Designing a minibinder against a Streptosporangiales regulatory protein

The target is a regulatory protein from Streptosporangiales, or possibly one domain of it: MRNIPVDLSALTFVCVSPPRPKLVNQETGEVKTDRNGQTVFTVGLSAADAMGRVDLLNVAVVGDQSVTIGEVVTPVGLVAFPWEAVLGGEKRWGVAYRADRIAPVSAVAPPPASASSGSSDSSAAAGVA

Its binding site consists of beta strands and nearby loops, where exposed hydrophobic side chains lie among charged ones.

The starting binder has 74 residues: NNNHELYDYEFIVPVEGLDADKLMRKMRERQLKHFGMSLKAFEKDGIIRVIIPDVSEEMADRIPEVFEDVLLEQ

A model of the two together, with the target as the first chain:
Amino acid sequence: MRNIPVDLSALTFVCVSPPRPKLVNQETGEVKTDRNGQTVFTVGLSAADAMGRVDLLNVAVVGDQSVTIGEVVTPVGLVAFPWEAVLGGEKRWGVAYRADRIAPVSAVAPPPASASSGSSDSSAAAGVA
Amino acid sequence: NNNHELYDYEFIVPVEGLDADKLMRKMRERQLKHFGMSLKAFEKDGIIRVIIPDVSEEMADRIPEVFEDVLLEQ
């Protein structure tokens, strides 16, 4: 059995909190690093489904990510670690999220200038004067 | 403050596709570093189970963050 896969095809992700170094100790401000000494970052994403339900995810990624609030992104290699804990018979649970990187969606598809300056190129009026 | 009751604590997480022995070693190290406590950890069929005796409610609120950090470093 694998980690719980996240069904990315049903979700739209938007960055709602910029990459921030993850702290080991909030009192000292010590930053978490991986085994290679790279800083671990947390990126806040909203995940919305087609029914309008919105969840907030804190996604861990090794290395700084070039993503800003409002960007529609794909968390590449997103993996969830759902966990359960029992303390004296009381159950608790949560999910840890990790991705390999946070990639922009449709970054290679240049938007036509949104209505403000339409491409008149296809209006092949010859020599347009 | 609460009455300082202590309980047996269990933490269960699927880790298929990962090196479970390495994860359990790191969980043990981090538990000792952050709380000064040891733990027992077992893996079966890609599921890690951690058992920690004498855990307070306050500690139980923080333990998942420590173990999540171990998982997320992979």

All structures and binding effects here are computed rather than measured, and may be mistaken. Each variant is made from the incumbent, the best design so far, and its substitutions carry forward only if it takes that title.

1. Q: Binder loop residue Y7 rests against target L87 and G88, H34 in the first helix grazes target V24, and P64 in the second helix touches target W83. Would I regret ordering Y7R, H34L and P64Q? A: No, predicted binding improves, and this becomes the incumbent. R7 and Q64 keep the old contacts, L34 meets target N25, and binder E65 and L72 gain hydrogen bonds to target Q26 and R98. Removing proline may steady the helix, but no substitution can be credited alone.

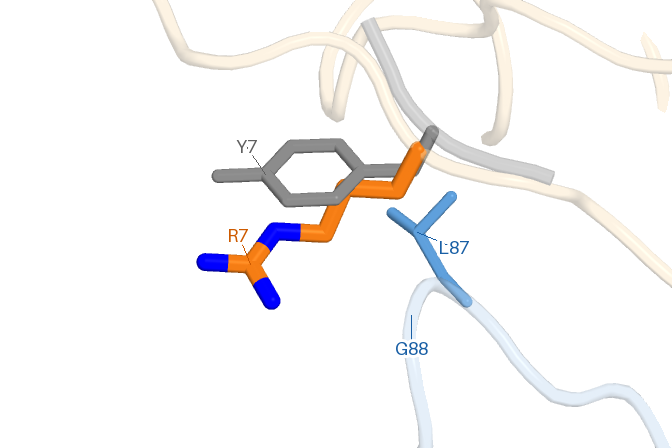
Y7R beside target L87 and G88, with the old binder laid onto the new pose, the old side chain gray, the new one orange and target residues blue. These views use one predicted model apiece and draw its polar contacts as dashes; a bond that most other predictions lack is treated as absent in the text.

2. Q: In the binder's helices, K33 brushes target E30, E57 touches target L87, and both E57 and D61 form salt bridges with target R92. Where does the K33S, E57G, D61E variant stand? A: Behind the incumbent in predicted binding. E61 keeps its bridge, but S33 and G57 make no lasting contact. Glycine may cost both interactions and helix stability.

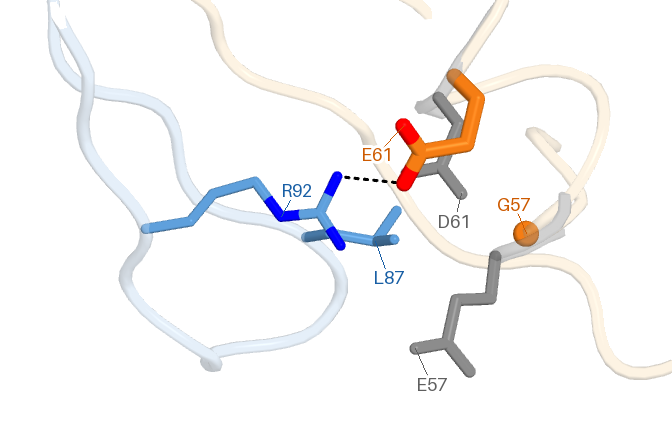
E57G and D61E with target L87 and R92.

3. Q: Y9, in the binder's first strand, lies against target A85 and L87, while F42 in its second strand has no regular partner. Do Y9L and F42T impair binding? A: No, predicted binding is about the same, and the incumbent stays. L9 still touches target L87 and T42 remains uninvolved, suggesting that position 9 does not need an aromatic ring.

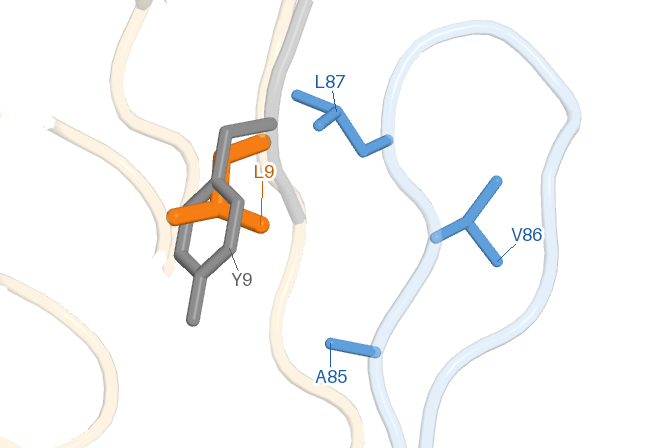
Y9L with target A85, V86 and L87.

4. Q: Binder F11, in the first strand, leans on target W83, and loop residue L18 just reaches target F81. Are F11A and L18E substitutions I'd regret? A: Probably; predicted binding gets far worse. The binder can no longer be placed reliably, so its new contacts are unknown. Removing a ring and adding a charge near the target's aromatic side chains plausibly undermines hydrophobic packing.

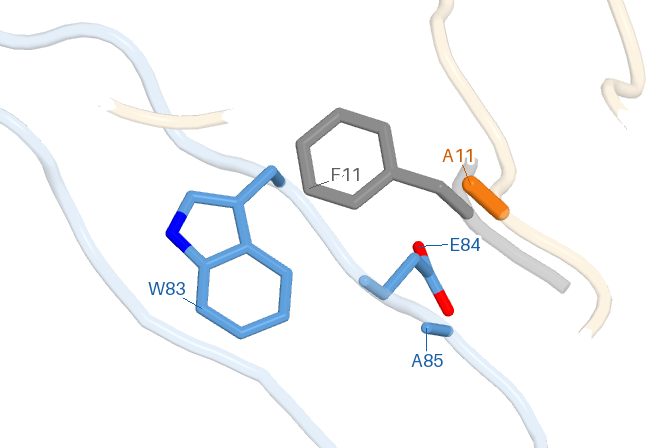
F11A with target W83, E84 and A85.

5. Q: Binder strand residue I47 skims target R2. On the second helix, E68 hydrogen-bonds to target W83 and touches A96, while binder L72 nestles among target F81, A96, Y97 and R98. Where do I47L, E68D and L72Q leave the design? A: Far behind the incumbent, by prediction. L47 loses contact, D68 touches only target A96, and Q72 hydrogen-bonds to target K22 and the Y97 backbone. Aspartate may be too short to reach the tryptophan, and glutamine's polar bonds may not repay the loss of leucine's hydrophobic fit.

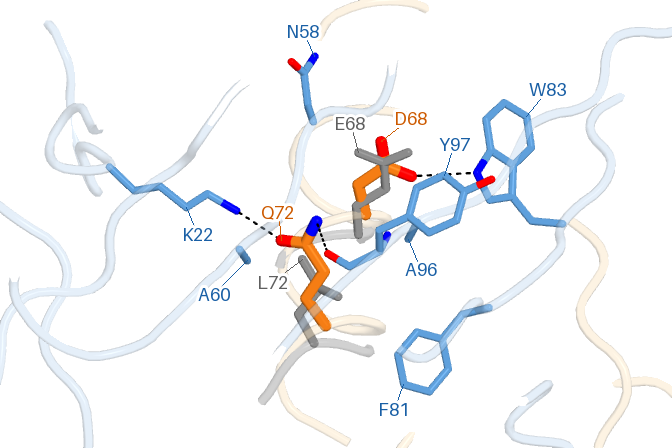
L72Q and E68D with target residues including K22, W83, A96 and Y97.

6. Q: Binder L18 lightly touches target F81, while R62 and D69 on the second helix form salt bridges with target E27 and K22, respectively. Do L18M, R62K and D69W impair binding? A: Yes, modelled binding is impaired. M18 contacts target R2 and F81, and W69 lies against target K22, V40 and A60, but both bridges disappear. The added packing seems not to make up for them.

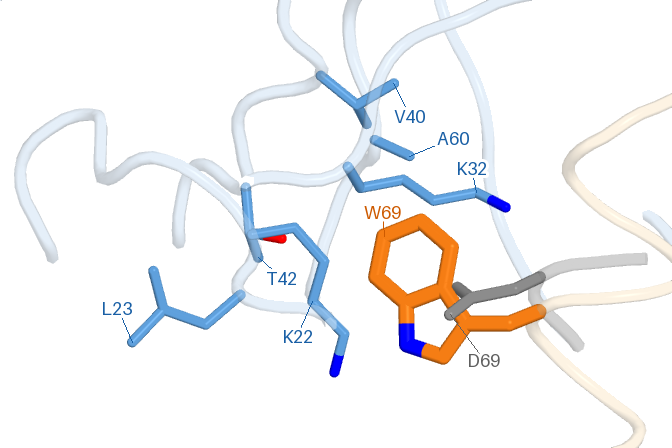
D69W with target residues including K22, K32, V40 and A60.

7. Q: Binder Y9 contacts target A85 and L87, and E73, at the end of the second helix, pairs with target K32. Would I regret ordering Y9L with E73D? A: No, computed binding improves, and both substitutions enter the incumbent. L9 touches target L87 and D73 keeps the salt bridge. Binder F11 now also meets target A85, while binder F67 and L71 reach target W83. Since Y9L made little difference alongside F42T, the shorter acid may be what helps, though it is not tested alone.

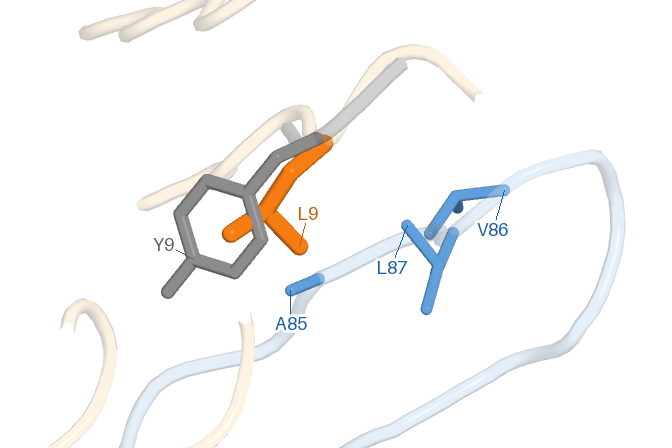
Y9L beside target A85, V86 and L87.

8. Q: Along the binder's first strand, E10 pairs backbone to backbone with target V86, F11 touches target W83 and A85, and P14 has no stable contact. Where does the E10L, F11M, P14T variant stand? A: Far behind the incumbent in the prediction. The strand slips by two residues: binder L10, I12 and T14 now pair with target G88, V86 and E84, and M11 moves to target L87. Losing the aromatic anchor, or freeing a backbone amide at position 14, may permit the slip.

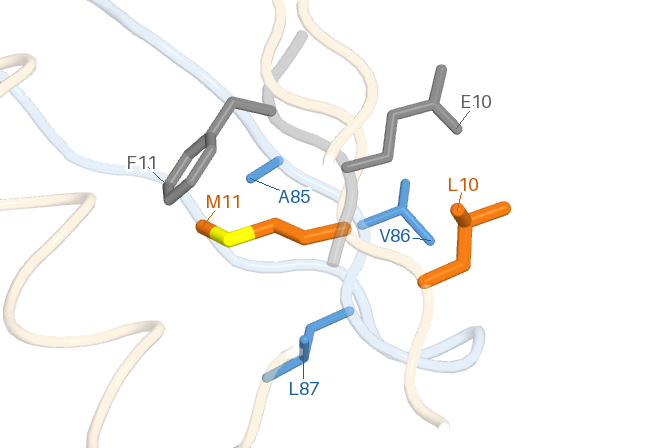
F11M and E10L with target A85, V86 and L87, the old binder laid onto the new pose.

9. Q: Binder R7 sits against target L87 and G88, and first-strand V13 grazes target W83. Do R7K and V13P impair binding? A: Yes, predicted binding is severely impaired, and no trustworthy arrangement of the complex emerges. Lysine preserves the charge, so proline is the likelier cause: it lacks an amide hydrogen and could distort the pairing strand.

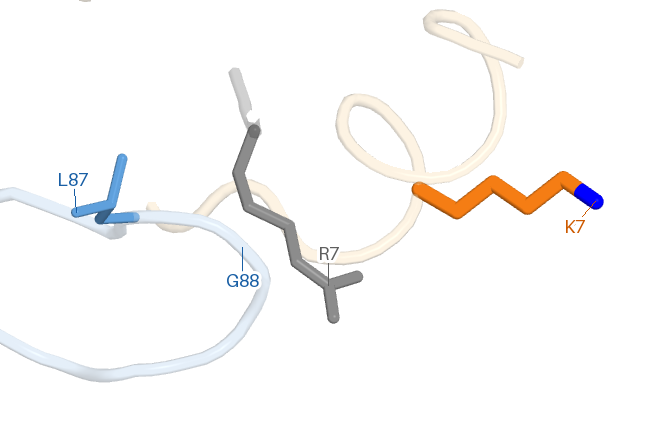
R7K with target L87 and G88, the variant laid onto the earlier design's pose.

10. Q: Binder I12 pairs with the backbone of target E84, K33 forms a salt bridge with target E30, and E68 hydrogen-bonds to target W83. Would I regret I12Y, K33H and E68L? A: Probably; binding is expected to be far worse. The binder's placement is too uncertain for contacts to explain why. Leucine cannot supply glutamate's side-chain hydrogen bond, but either accompanying substitution could also contribute.

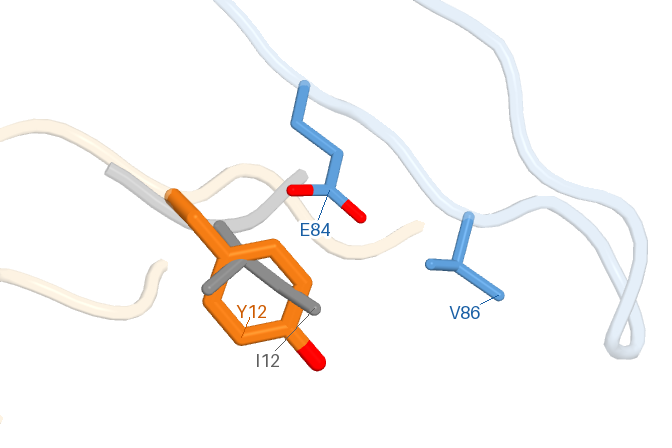
I12Y with target E84 and V86.

11. Q: Binder loop residue D8 shares a backbone hydrogen bond with target G88, first-helix R30 touches target V24, and Q64 contacts target W83 while hydrogen-bonding to target R92. Where do D8P, R30T and Q64F place the design? A: Behind the incumbent in modelled binding. P8 keeps the backbone bond, T30 loses contact, and F64 lies against target W83, A85 and R92 without a hydrogen bond. Binder F11 and F67 lose contacts in that patch, so the new ring may crowd its neighbours.

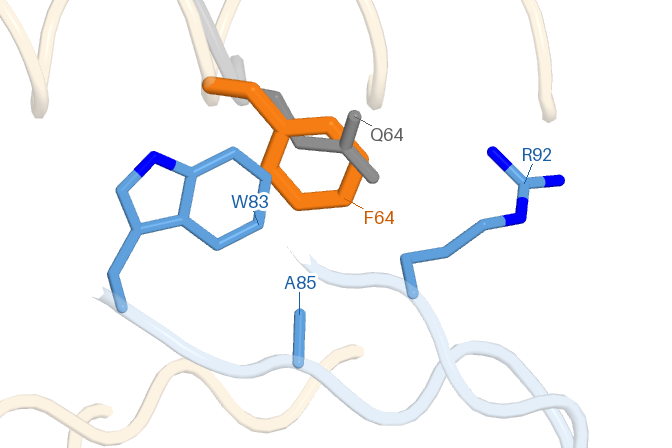
Q64F with target W83, A85 and R92.

12. Q: Binder loop residue E16 has no steady partner, L34 touches target N25, and second-helix F67 touches target W83. Do E16R, L34F and F67M impair binding? A: No, predicted binding is left roughly intact, and the incumbent stays. R16 brushes target R2, F34 still meets target N25, and M67 loses contact. These positions appear fairly tolerant, unless opposing effects cancel.

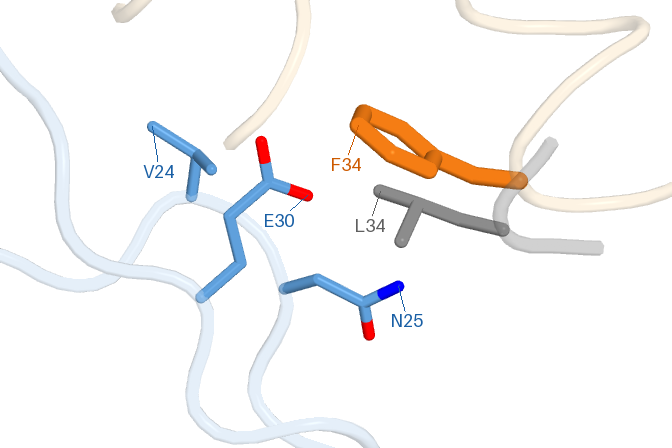
L34F with target V24, N25 and E30.

13. Q: Binder L18 rests on target F81, while E68 contacts target W83 and A96, hydrogen-bonding to the former. Is L18F with E68V an order I'd regret? A: Probably; computed binding gets worse. F18 meets target N3 instead, and V68 touches only target W83, with no hydrogen bond. Either the redirected loop residue or the missing polar bond could account for the decline.

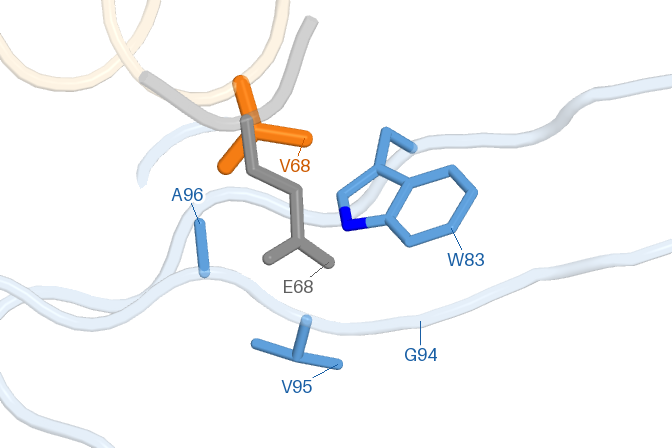
E68V with target W83, G94, V95 and A96.

14. Q: Binder E16 makes no lasting contact, K33 pairs with target E30, and E57 sits near the similarly charged target E90. Where does the E16W, K33Y, E57Q variant stand? A: Far behind the incumbent in predicted binding. W16 meets target R2 and Q57 hydrogen-bonds to target R92, but Y33 loses the salt bridge. The whole binder shifts, pairing its I48 with target E84 and losing the contacts of R7 and D8. The local gains seem outweighed by this rearrangement.

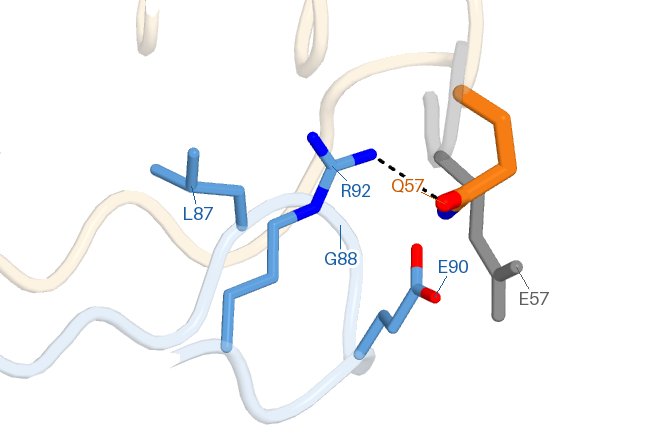
E57Q with target L87, G88, E90 and R92.

15. Q: Binder R30 touches target V24, F67 touches target W83, and L72 sits among target K22, A60, A96, Y97 and R98. Do R30I, F67A and L72F impair binding? A: Yes, greatly, according to the prediction, which finds no dependable binding position. Phenylalanine may be too bulky for leucine's place, and alanine at 67 may weaken the packing of the helix, but there are no reliable contacts to confirm either idea.

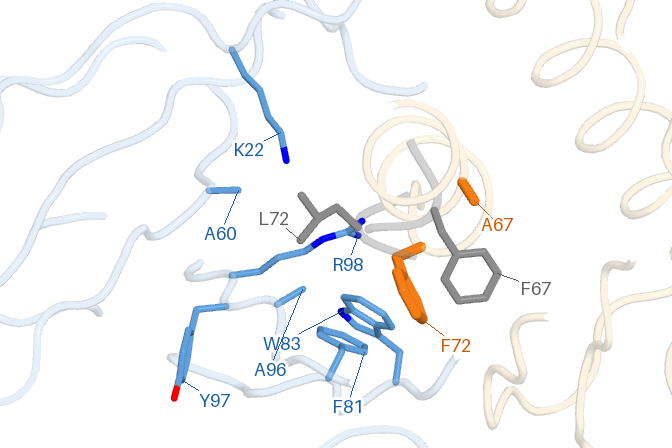
L72F and F67A with target residues including F81, W83, A96, Y97 and R98.

16. Q: On the binder's second helix, E57 lies near target E90, A60 touches target L87, and E68 engages target W83 and A96. Would I regret E57A, A60V and E68V? A: Probably; modelled binding gets worse. A57 removes the like-charge pairing and V60 keeps its contact, but V68 again loses the hydrogen bond and target A96. The repeat casts suspicion on E68V without isolating it.

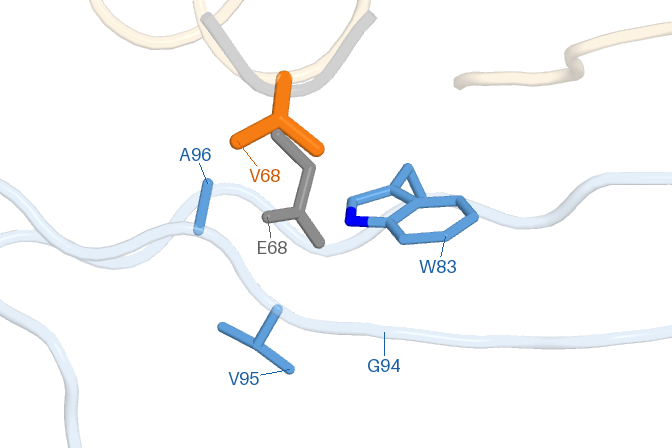
E68V beside target W83, G94, V95 and A96.

17. Q: Binder R30 touches target V24 near the positive target K32, L34 meets target N25, and terminal Q74 rests on target F81. Where do R30Q, L34I and Q74W leave the design? A: Behind the incumbent, by prediction. Q30 only grazes target V24, I34 touches target V24 and N25, and W74 spreads over a patch including target K32, V40, A60 and R98. Binder L72 loses some packing and D73 loses its salt bridge, so tryptophan may displace interactions more useful than its own.

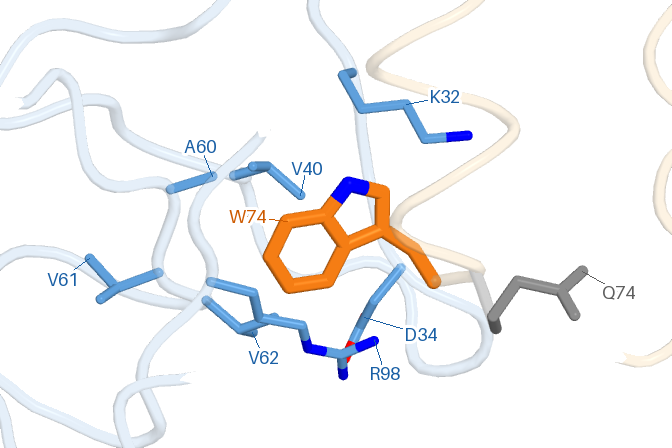
Q74W with target residues including K32, V40, A60 and R98, the old binder laid onto the new pose.

The best design overall is variant 7, which carries Y7R, Y9L, H34L, P64Q and E73D and is predicted to bind far better than the start: NNNHELRDLEFIVPVEGLDADKLMRKMRERQLKLFGMSLKAFEKDGIIRVIIPDVSEEMADRIQEVFEDVLLDQ

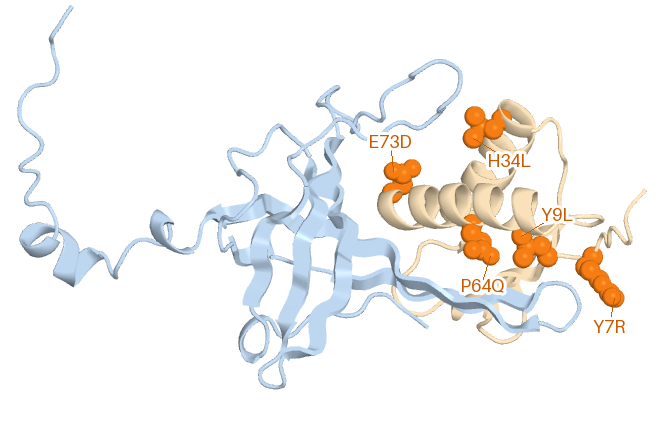
The final complex, with the target pale blue, the binder pale orange and side chains that differ from the start as orange spheres.

The predictions favor a binder whose positions 8, 10 and 12 pair through their backbones with target G88, V86 and E84. Phenylalanine at binder position 11 appears to anchor this pairing against target W83 and A85. Leucine suffices at position 9, against target L87, and is favored at 18, against target F81.

On the binder's second helix, they favor glutamine at 64 and glutamate at 68, which combine packing against target W83 with hydrogen bonding, and leucines at 71 and 72 for the surface around target F81 and A96. Around this core, binder K33 and R62 complement target E30 and E27, binder D61 complements target R92, and binder D69 and D73 complement target K32.

Because the substitutions come in groups, these preferences remain inferences. The predictions favor avoiding a new proline at binder position 13, glycine in the second helix, shorter or nonpolar side chains at 68, polar or bulkier ones at 72, and large aromatics that gain contact at the expense of existing salt bridges and hydrogen bonds.